# An antibody Fv against primosomal replication protein N

The target is primosomal replication protein N from Pelomicrobium: MNRVLLSGRTAALSPLRRTPAGIPVLDFRIRHGSEQMEAGHVRRVEGEVEAVCVGPLAETIAAAGQGSGARFGGFLANRRQGSSQVVLHVTEFELLKD

Our starting Fv, with heavy (H:) and light (L:) chains each numbered sequentially and target residues left unprefixed, is: VH: QVQLVQSGSEVKKPGASVTVSCKASGYSLAAVFLHWVRQAPGQGLEWIGWILRKNGETNYGQKFEDRVSMTRETSISTAYMELRSLRSDDTAVYYCLTILYSFGTQESYWGQGTLVTVSS VL: DIQMTQSPSTLSASVGDRVTITCRASQTISFWLAWYQQKPGKAPNILIYKASTLQNGVPARFSGGGSGTEFTLTISGLQPDDFATYYCQQYVVAPLTFGQGTKVEIK

The predicted pose of the binder on its target:
Amino acid sequence: MNRVLLSGRTAALSPLRRTPAGIPVLDFRIRHGSEQMEAGHVRRVEGEVEAVCVGPLAETIAAAGQGSGARFGGFLANRRQGSSQVVLHVTEFELLKD
Amino acid sequence: QVQLVQSGSEVKKPGASVTVSCKASGYSLAAVFLHWVRQAPGQGLEWIGWILRKNGETNYGQKFEDRVSMTRETSISTAYMELRSLRSDDTAVYYCLTILYSFGTQESYWGQGTLVTVSS
Amino acid sequence: DIQMTQSPSTLSASVGDRVTITCRASQTISFWLAWYQQKPGKAPNILIYKASTLQNGVPARFSGGGSGTEFTLTISGLQPDDFATYYCQQYVVAPLTFGQGTKVEIK
Repeated sequence: MNRVLLSGRTAALSPLRRTPAGIPVLDFRIRHGSEQMEAGHVRRVEGEVEAVCVGPLAETIAAAGQGSGARFGGFLANRRQGSSQVVLHVTEFELLKD
Repeated sequence: QVQLVQSGSEVKKPGASVTVSCKASGYSLAAVFLHWVRQAPGQGLEWIGWILRKNGETNYGQKFEDRVSMTRETSISTAYMELRSLRSDDTAVYYCLTILYSFGTQESYWGQGTLVTVSS
Repeated sequence: DIQMTQSPSTLSASVGDRVTITCRASQTISFWLAWYQQKPGKAPNILIYKASTLQNGVPARFSGGGSGTEFTLTISGLQPDDFATYYCQQYVVAPLTFGQGTKVEIK
């Protein structure tokens, strides 16, 4: 199972790019903030996650614009073979109200 | 629930212009692109272009670039498509539509259609 | 532009039949293909997106298949409500393009 759900705001939107076949690709970050229960304690969590979206959804995320609040669904993969850096591959996107 | 309501049918003469409106309603209107397509009698669907709700940016099909203008008025949640220099082969039902992405679904919302008839 | 080609243009069938409609793209669209049903005087209604995912509320007798450049819509056990015109559409890139349509008629 490799499934991640994350809410946040889009940040660092790169220019929309295309594969050789013309498929849209968007590289961006998701700025997240929440309160979480960890080991019996409430913890404030803040951070940014590296993200990529491939396909027509990439155009939708780009057009919604930087700073958009949304819920993201996808899977994690290494940035490159042998790297320990992970990127969230976004396959689902839902804009939040406001 | 998103709803797209279009202006009424039009009868025009060749050389005239027509403007079709499309009003959006709904609590969570997250539509980013508003597309326009048309369907001539007995024919298939033809894409005309899109307008971005946020900033008014447009992208027109090559066939229509010289004759179409798309605008929107965000204060009343309404988009407009103007087609100029009308010809008889512009007779068609014109639709606005949007696609909204959500978890586990991809919703397609279409206006009811606007018949434009171009005849002498 | 990506051209979408449907076949057949018209299909005569009886209630209970299994029918298959084919759609071909002029270049790969991966799985970003939708199928629509349209009845006279009405806007199209989406049946399937991502080539094979049924829209909520669509009967299970509809199924979609394929990827890349070749796609199918299958109706298993045709019902009276299914006599309509069907369109495929790619939504991977603008301009959004549609197949020419397939009219499914009662035999």

All the structures and binding effects you will meet here are computed, and none is measured.

## CDR-L1, CDR-L3 and CDR-H3

We begin with L:Trp32→Ile and L:Val92→Trp. The tryptophan, in CDR-L1, lies across Ile23, Val54, Gly55 and Pro56, and the valine, in CDR-L3, also meets Ile23. The predicted outcome for binding is a steep decline. This mutant cannot be placed reliably on the target. Losing a broad ring could do that, as could crowding its neighbour, and we cannot separate the two.

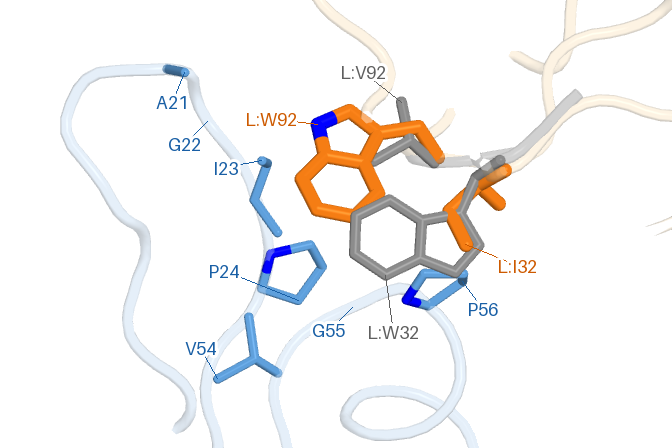
L:Trp32→Ile and L:Val92→Trp are overlaid on the parent's pose near Ile23 and Pro56, with old side chains gray, new ones orange and target residues blue. Each close-up shows one of several predicted models, with close polar atoms joined by dashes; the text follows the consensus of the predictions, so the two can differ.

Next is H:Ser102→Arg in CDR-H3, where the serine hydrogen-bonds to Glu94. Carrying it, the binder is predicted to improve, and this mutant becomes the parent sequence. The arginine only grazes Phe93 and Glu94, but H:Phe103 gains a backbone hydrogen bond to Glu94 while leaving Phe93, and L:Val93 reaches Gly22. The benefit may come from a better-seated loop.

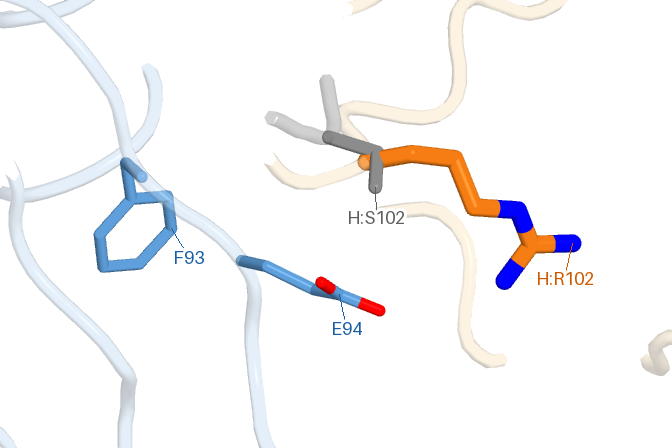
H:Ser102→Arg is shown beside Phe93 and Glu94.

Now remove two hydroxyls, with H:Tyr101→Phe and L:Tyr91→Phe. The heavy-chain tyrosine rests on Leu57 and Thr60, and the light-chain one on Pro56, all in a target helix. The pair greatly weakens predicted binding. Both rings keep their partners, H:Phe103 regains Phe93, and L:Val93 leaves Gly22. These small shifts do not explain so large a loss.

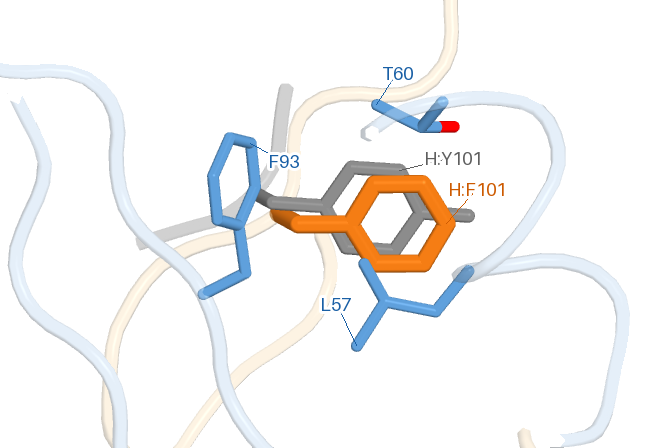
H:Tyr101→Phe is shown with Leu57, Thr60 and Phe93.

Take L:Val92→Asn on its own, replacing a valine that now touches both Ile23 and Pro56. The computed result is a sharp decline, with no dependable bound arrangement. An amide probably suits this greasy spot poorly, since it would give up water without finding a hydrogen-bond partner.

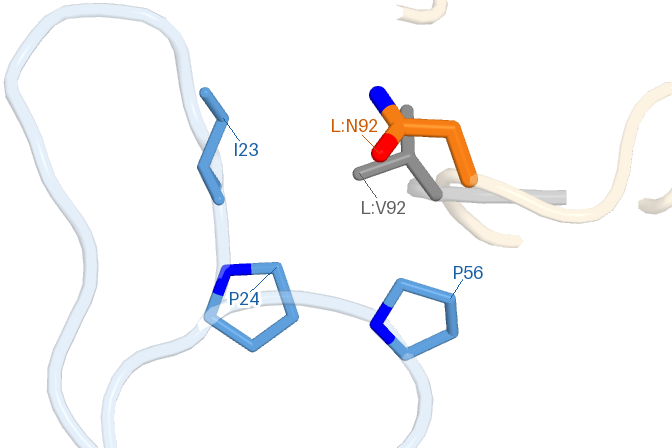
L:Val92→Asn is shown with Ile23, Pro24 and Pro56.

What about L:Val92→Thr, at that same spot, together with H:Tyr101→Lys, over Leu57 and Thr60? Relative to the parent sequence, predicted binding is essentially unchanged, so we keep the parent. The threonine holds Ile23 but not Pro56, the lysine holds Leu57, and H:Phe33 picks up Thr60. Threonine has valine's branched shape, which may be why it passes where asparagine does not. Notice too that H:101 can do without a ring, at least in this pairing.

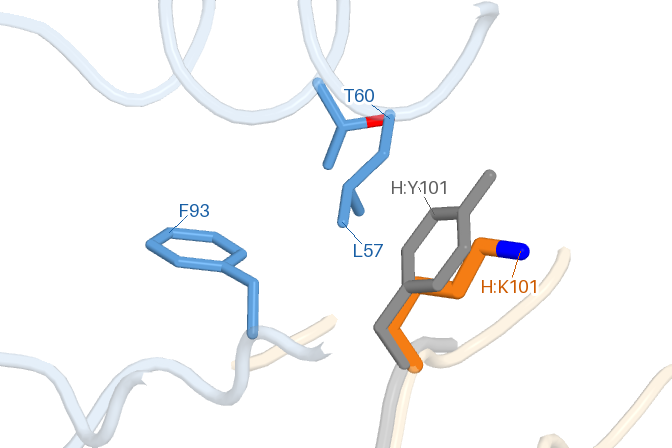
H:Tyr101→Lys is shown with Leu57, Thr60 and Phe93.

## The CDR-H3 tip and its neighbours

Our next mutant combines H:Phe103→Ile with L:Ser30→Leu. The phenylalanine sits against the target's strands, touching Leu5, Arg71, Phe72, Gly73 and Glu92, while the CDR-L1 serine has no lasting contact. Together they greatly strengthen predicted binding, and both enter the parent sequence.

The isoleucine trades Gly73 for Phe93 and keeps the backbone bond to Glu94. The leucine finds Ile23, H:Arg102 settles against Glu94, and L:Val93 slips off Gly22. A snugger fit on the strands and extra nonpolar burial at Ile23 are both plausible, but neither substitution is tested alone.

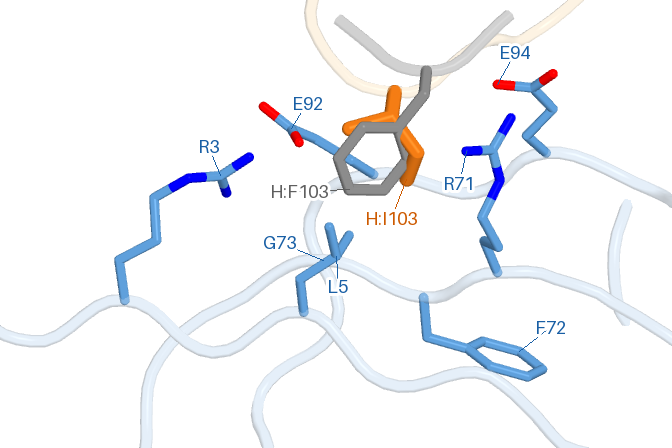
H:Phe103→Ile is shown among Leu5, Arg71, Phe72, Gly73, Glu92 and Glu94.

Now we make H:Phe33→Glu, H:Tyr101→Phe and L:Tyr91→Arg. All three old rings face the helix: H:Phe33, in CDR-H1, at Glu59 and Ala63, and the tyrosines at Leu57, Thr60 and Pro56. The modelled outcome is a severe decline, and the binder has no well-defined position. A glutamate beside Glu59 could be repelled, and an arginine against proline may be costly to bury.

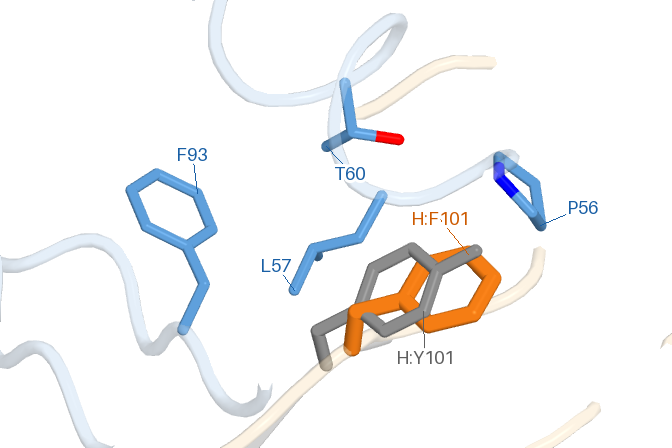
H:Tyr101→Phe is overlaid on the parent's pose near Pro56, Leu57, Thr60 and Phe93.

Consider L:Val93→Ile, where the CDR-L3 valine just brushes Arg18 and Gly22. With it, the binder is expected to do about as well as the parent sequence, which stays. The longer side chain does reach Gly22, but such a small contact apparently adds little.

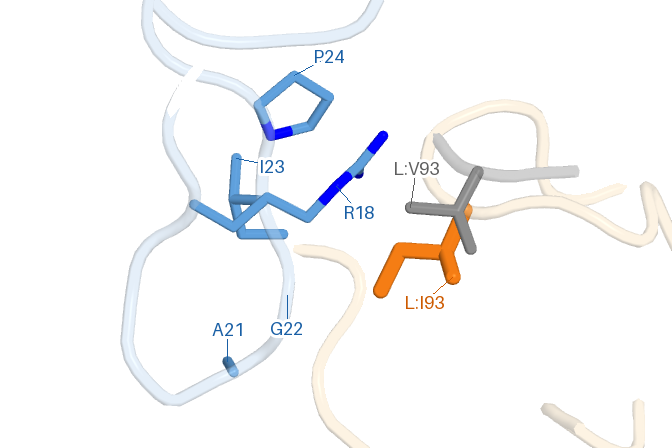
L:Val93→Ile is shown near Arg18, Ala21, Gly22 and Ile23.

Then comes H:Ile103→Lys, replacing the side chain nestled among Leu5, Arg71, Phe72, Glu92 and Phe93. This substitution drastically weakens predicted binding, and no credible complex emerges. The nearby glutamates might seem to invite a lysine, but this position probably needs nonpolar bulk, and the new charge would also sit near Arg71.

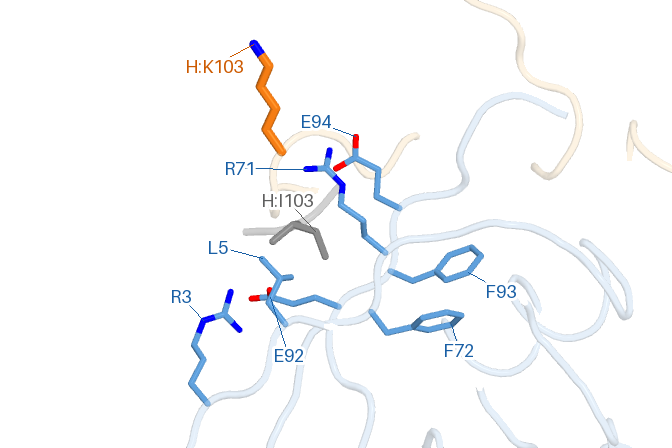
H:Ile103→Lys is overlaid on the parent's pose among Leu5, Arg71, Phe72, Glu92 and Phe93.

Here we combine H:Tyr101→Asp, L:Tyr91→Leu and L:Val92→Phe, whose old side chains cover Leu57 and Thr60, Pro56, and Ile23, respectively. The prediction is a large decline. The aspartate and leucine make only glancing contact, although the phenylalanine keeps Ile23. Elsewhere, H:Phe33 loses Glu59, and L:Trp32 loses Ile23 and Val54. The whole grip around the helix seems to loosen.

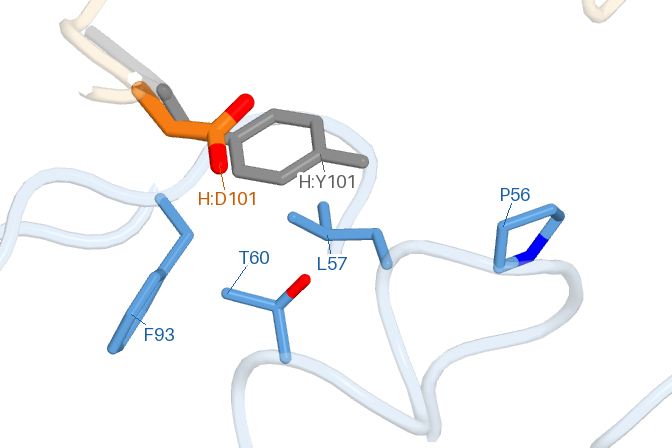
H:Tyr101→Asp is shown with Pro56, Leu57, Thr60 and Phe93.

## The CDR1 loops and the surrounding surface

Turn to H:Ala30→Ile, H:Phe33→Val and L:Trp32→Met. The alanine skims Leu95, the phenylalanine covers Glu59 and Ala63, and the tryptophan spans Ile23, Val54, Gly55 and Pro56. This mutant is predicted to be badly impaired. The isoleucine finds no stable partner, the valine scarcely reaches Thr60 and Ala63, and the methionine keeps only Pro56. L:Val93 gains Gly22, but that is unlikely to repay the surface lost with two rings.

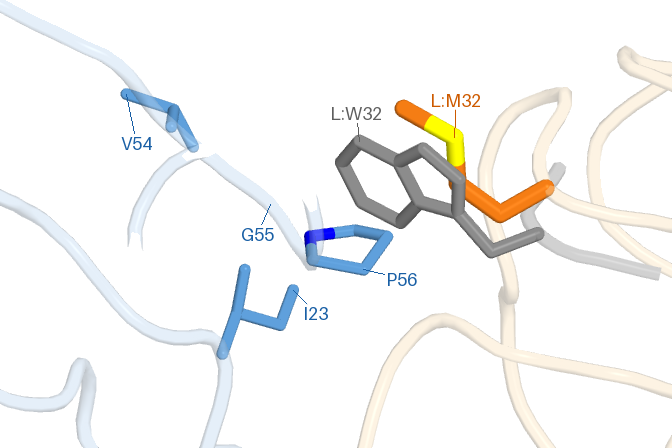
L:Trp32→Met is shown with Ile23, Val54, Gly55 and Pro56.

H:Ser28→Asn changes a CDR-H1 residue with no persistent target contact. It leaves computed binding about the same, and we do not keep it. The asparagine finds no partner either, as you would expect of a polar swap outside the interface. H:Ile103 loses Leu5, at no evident cost.

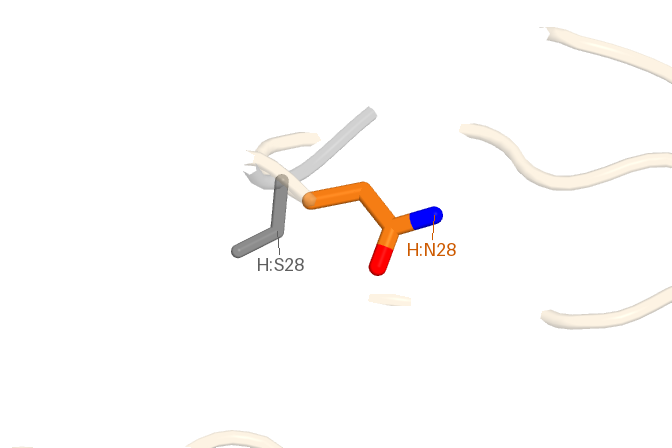
H:Ser28→Asn is shown with no target residue close enough to draw.

Now try L:Trp32→Leu with L:Tyr91→Trp. Both old rings touch Pro56, and L:Trp32 extends over Ile23, Val54 and Gly55. The expected outcome is a steep decline. The leucine retains only Pro56, and the new tryptophan hardly meets it. A large ring at L:91 apparently cannot make up for the one removed from L:32.

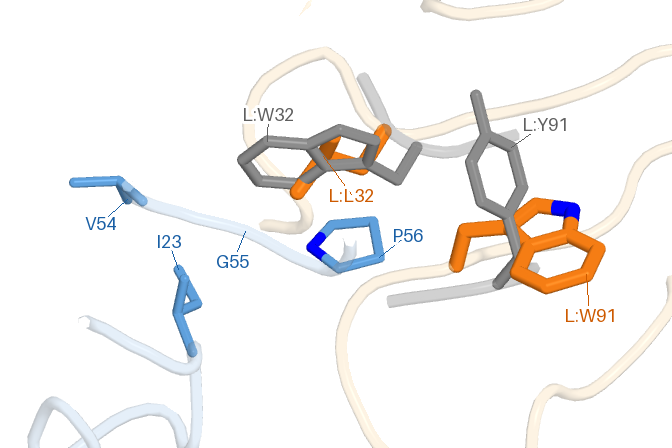
L:Trp32→Leu and L:Tyr91→Trp are shown with Ile23, Val54, Gly55 and Pro56.

We next pair H:Ile103→Gln, at the contact with the strands, with L:Lys50→Arg, where the CDR-L2 lysine grazes Thr91. Against the parent sequence, the binder is predicted to be much weaker, and its placement is uncertain. Given the lysine result at H:103, I suspect the polar glutamine, though the arginine may contribute.

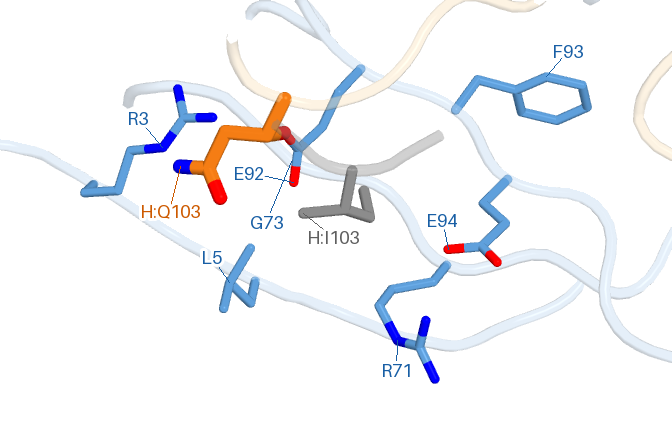
H:Ile103→Gln is shown among Leu5, Arg71, Glu92, Phe93 and Glu94.

Another mutant carries H:Phe33→Trp, H:Tyr101→Phe and L:Leu30→Phe. The old residues meet Glu59 and Ala63, Leu57 and Thr60, and Ile23, in that order. The combination sharply weakens modelled binding. Each new ring keeps the same partners, so the contacts offer no explanation. H:Tyr101→Phe has now appeared repeatedly in poor mutants, but always in company.

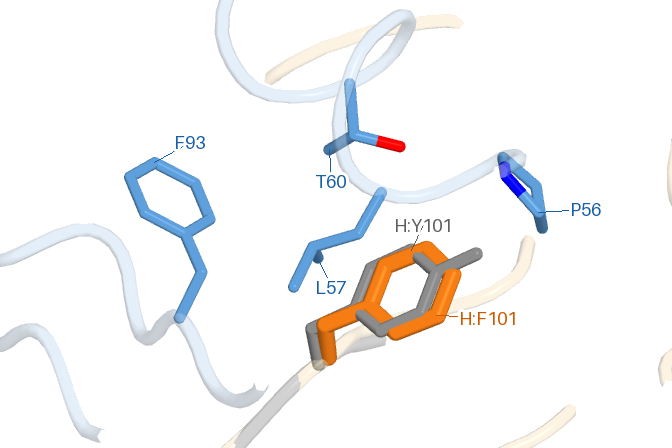
H:Tyr101→Phe is shown with Pro56, Leu57, Thr60 and Phe93.

## The rim of the interface

Here are H:Ala30→Thr, H:Leu52→Val and L:Val93→Ile. The alanine lightly touches Leu95, the CDR-H2 leucine rests on Ala63, and the valine brushes Arg18 and Gly22. The predicted outcome is an improvement, and all three join the parent sequence. The threonine now sits against Leu95, the valine keeps Ala63, and the isoleucine reaches Gly22. H:Val32 gains Ala64, while H:Ile103 loses Leu5. Since L:Val93→Ile did little alone, the heavy-chain pair is the likelier source, perhaps by seating CDR-H1 closer.

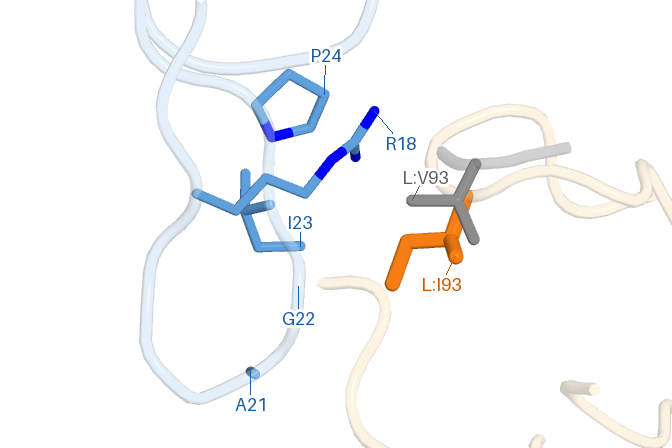
L:Val93→Ile is shown near Arg18, Gly22, Ile23 and Pro24.

H:Arg102→Phe replaces an arginine that now lies against Glu94 and forms a salt bridge with it. Carrying the ring, the binder is about unchanged in predicted binding, and the parent keeps its arginine. Phenylalanine still leans on Glu94, so the charge appears dispensable. A large side chain may be what helps here.

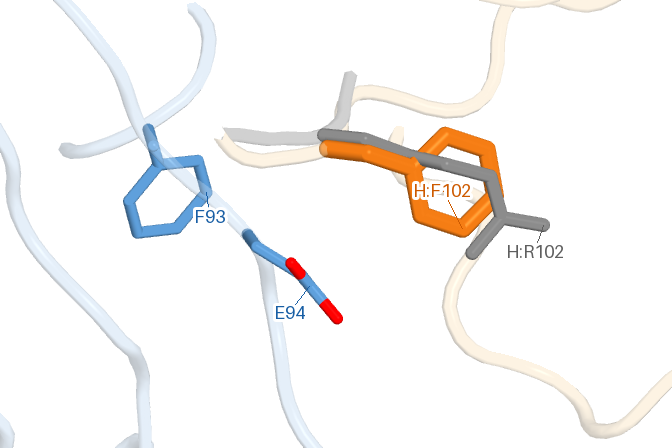
H:Arg102→Phe is shown beside Phe93 and Glu94.

Now reverse an earlier substitution with L:Ile93→Val, where the isoleucine touches Gly22. This leaves computed binding much the same, and the parent stands. Valine reaches Gly22 too, which supports the idea that the preceding gain comes from the heavy chain.

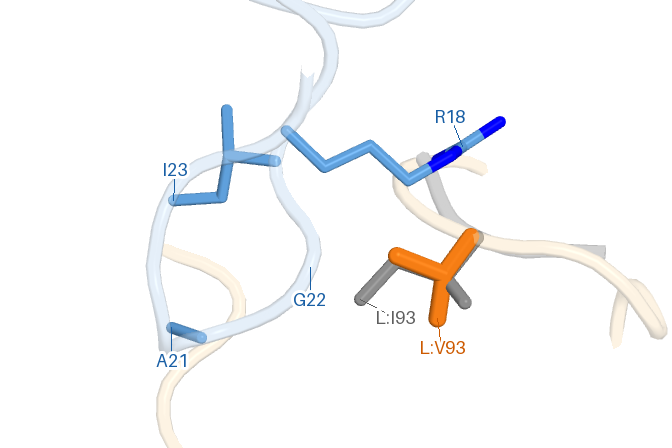
L:Ile93→Val is shown near Arg18, Ala21, Gly22 and Ile23.

## The interface as a whole

The best design carries H:Ala30→Thr, H:Leu52→Val, H:Ser102→Arg, H:Phe103→Ile, L:Ser30→Leu and L:Val93→Ile, and is predicted to bind far better than the start.

Its sequence is: VH: QVQLVQSGSEVKKPGASVTVSCKASGYSLTAVFLHWVRQAPGQGLEWIGWIVRKNGETNYGQKFEDRVSMTRETSISTAYMELRSLRSDDTAVYYCLTILYRIGTQESYWGQGTLVTVSS VL: DIQMTQSPSTLSASVGDRVTITCRASQTILFWLAWYQQKPGKAPNILIYKASTLQNGVPARFSGGGSGTEFTLTISGLQPDDFATYYCQQYVIAPLTFGQGTKVEIK

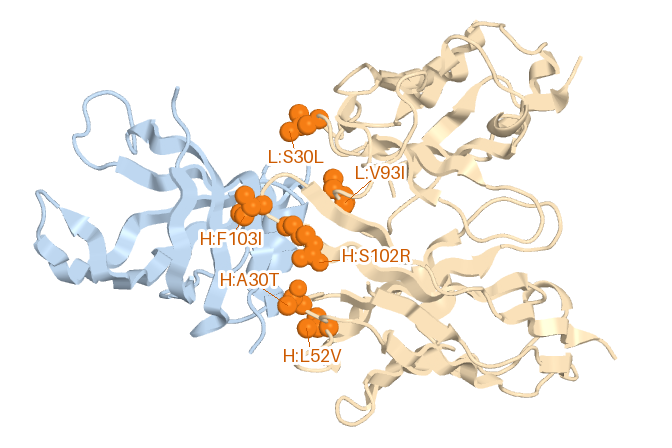
The whole final complex is shown with the target pale blue, the binder pale orange and side chains that differ from the start as orange spheres.

So what does this target want? Along its strands, the predictions favor a nonpolar H:103, with isoleucine against Arg71, Phe72, Glu92 and Glu94. Backbone hydrogen bonds from H:103 to Glu94 and from H:Gly104 to Glu92 help locate the loop. At H:102, arginine and phenylalanine serve about equally.

Around Ile23 and the helix from Pro56 to Ala64, they favor keeping L:Trp32, L:Tyr91 and H:Phe33. Every mutant replacing one of these fares far worse, although none is changed alone. Tyrosine is the safe choice at H:101, with lysine tolerated in one pairing, and L:92 suits a small branched side chain.

At the rim, they favor H:Thr30 and H:Val52 together, and accept valine or isoleucine at L:93. L:Leu30 arrives with the largest gain, but its Ile23 contact is not a steady feature of the final model.

The predictions argue against lysine, and probably glutamine, at H:103, against asparagine at L:92, and against trading the rings around the helix for smaller side chains or assuming that one aromatic can stand in for another.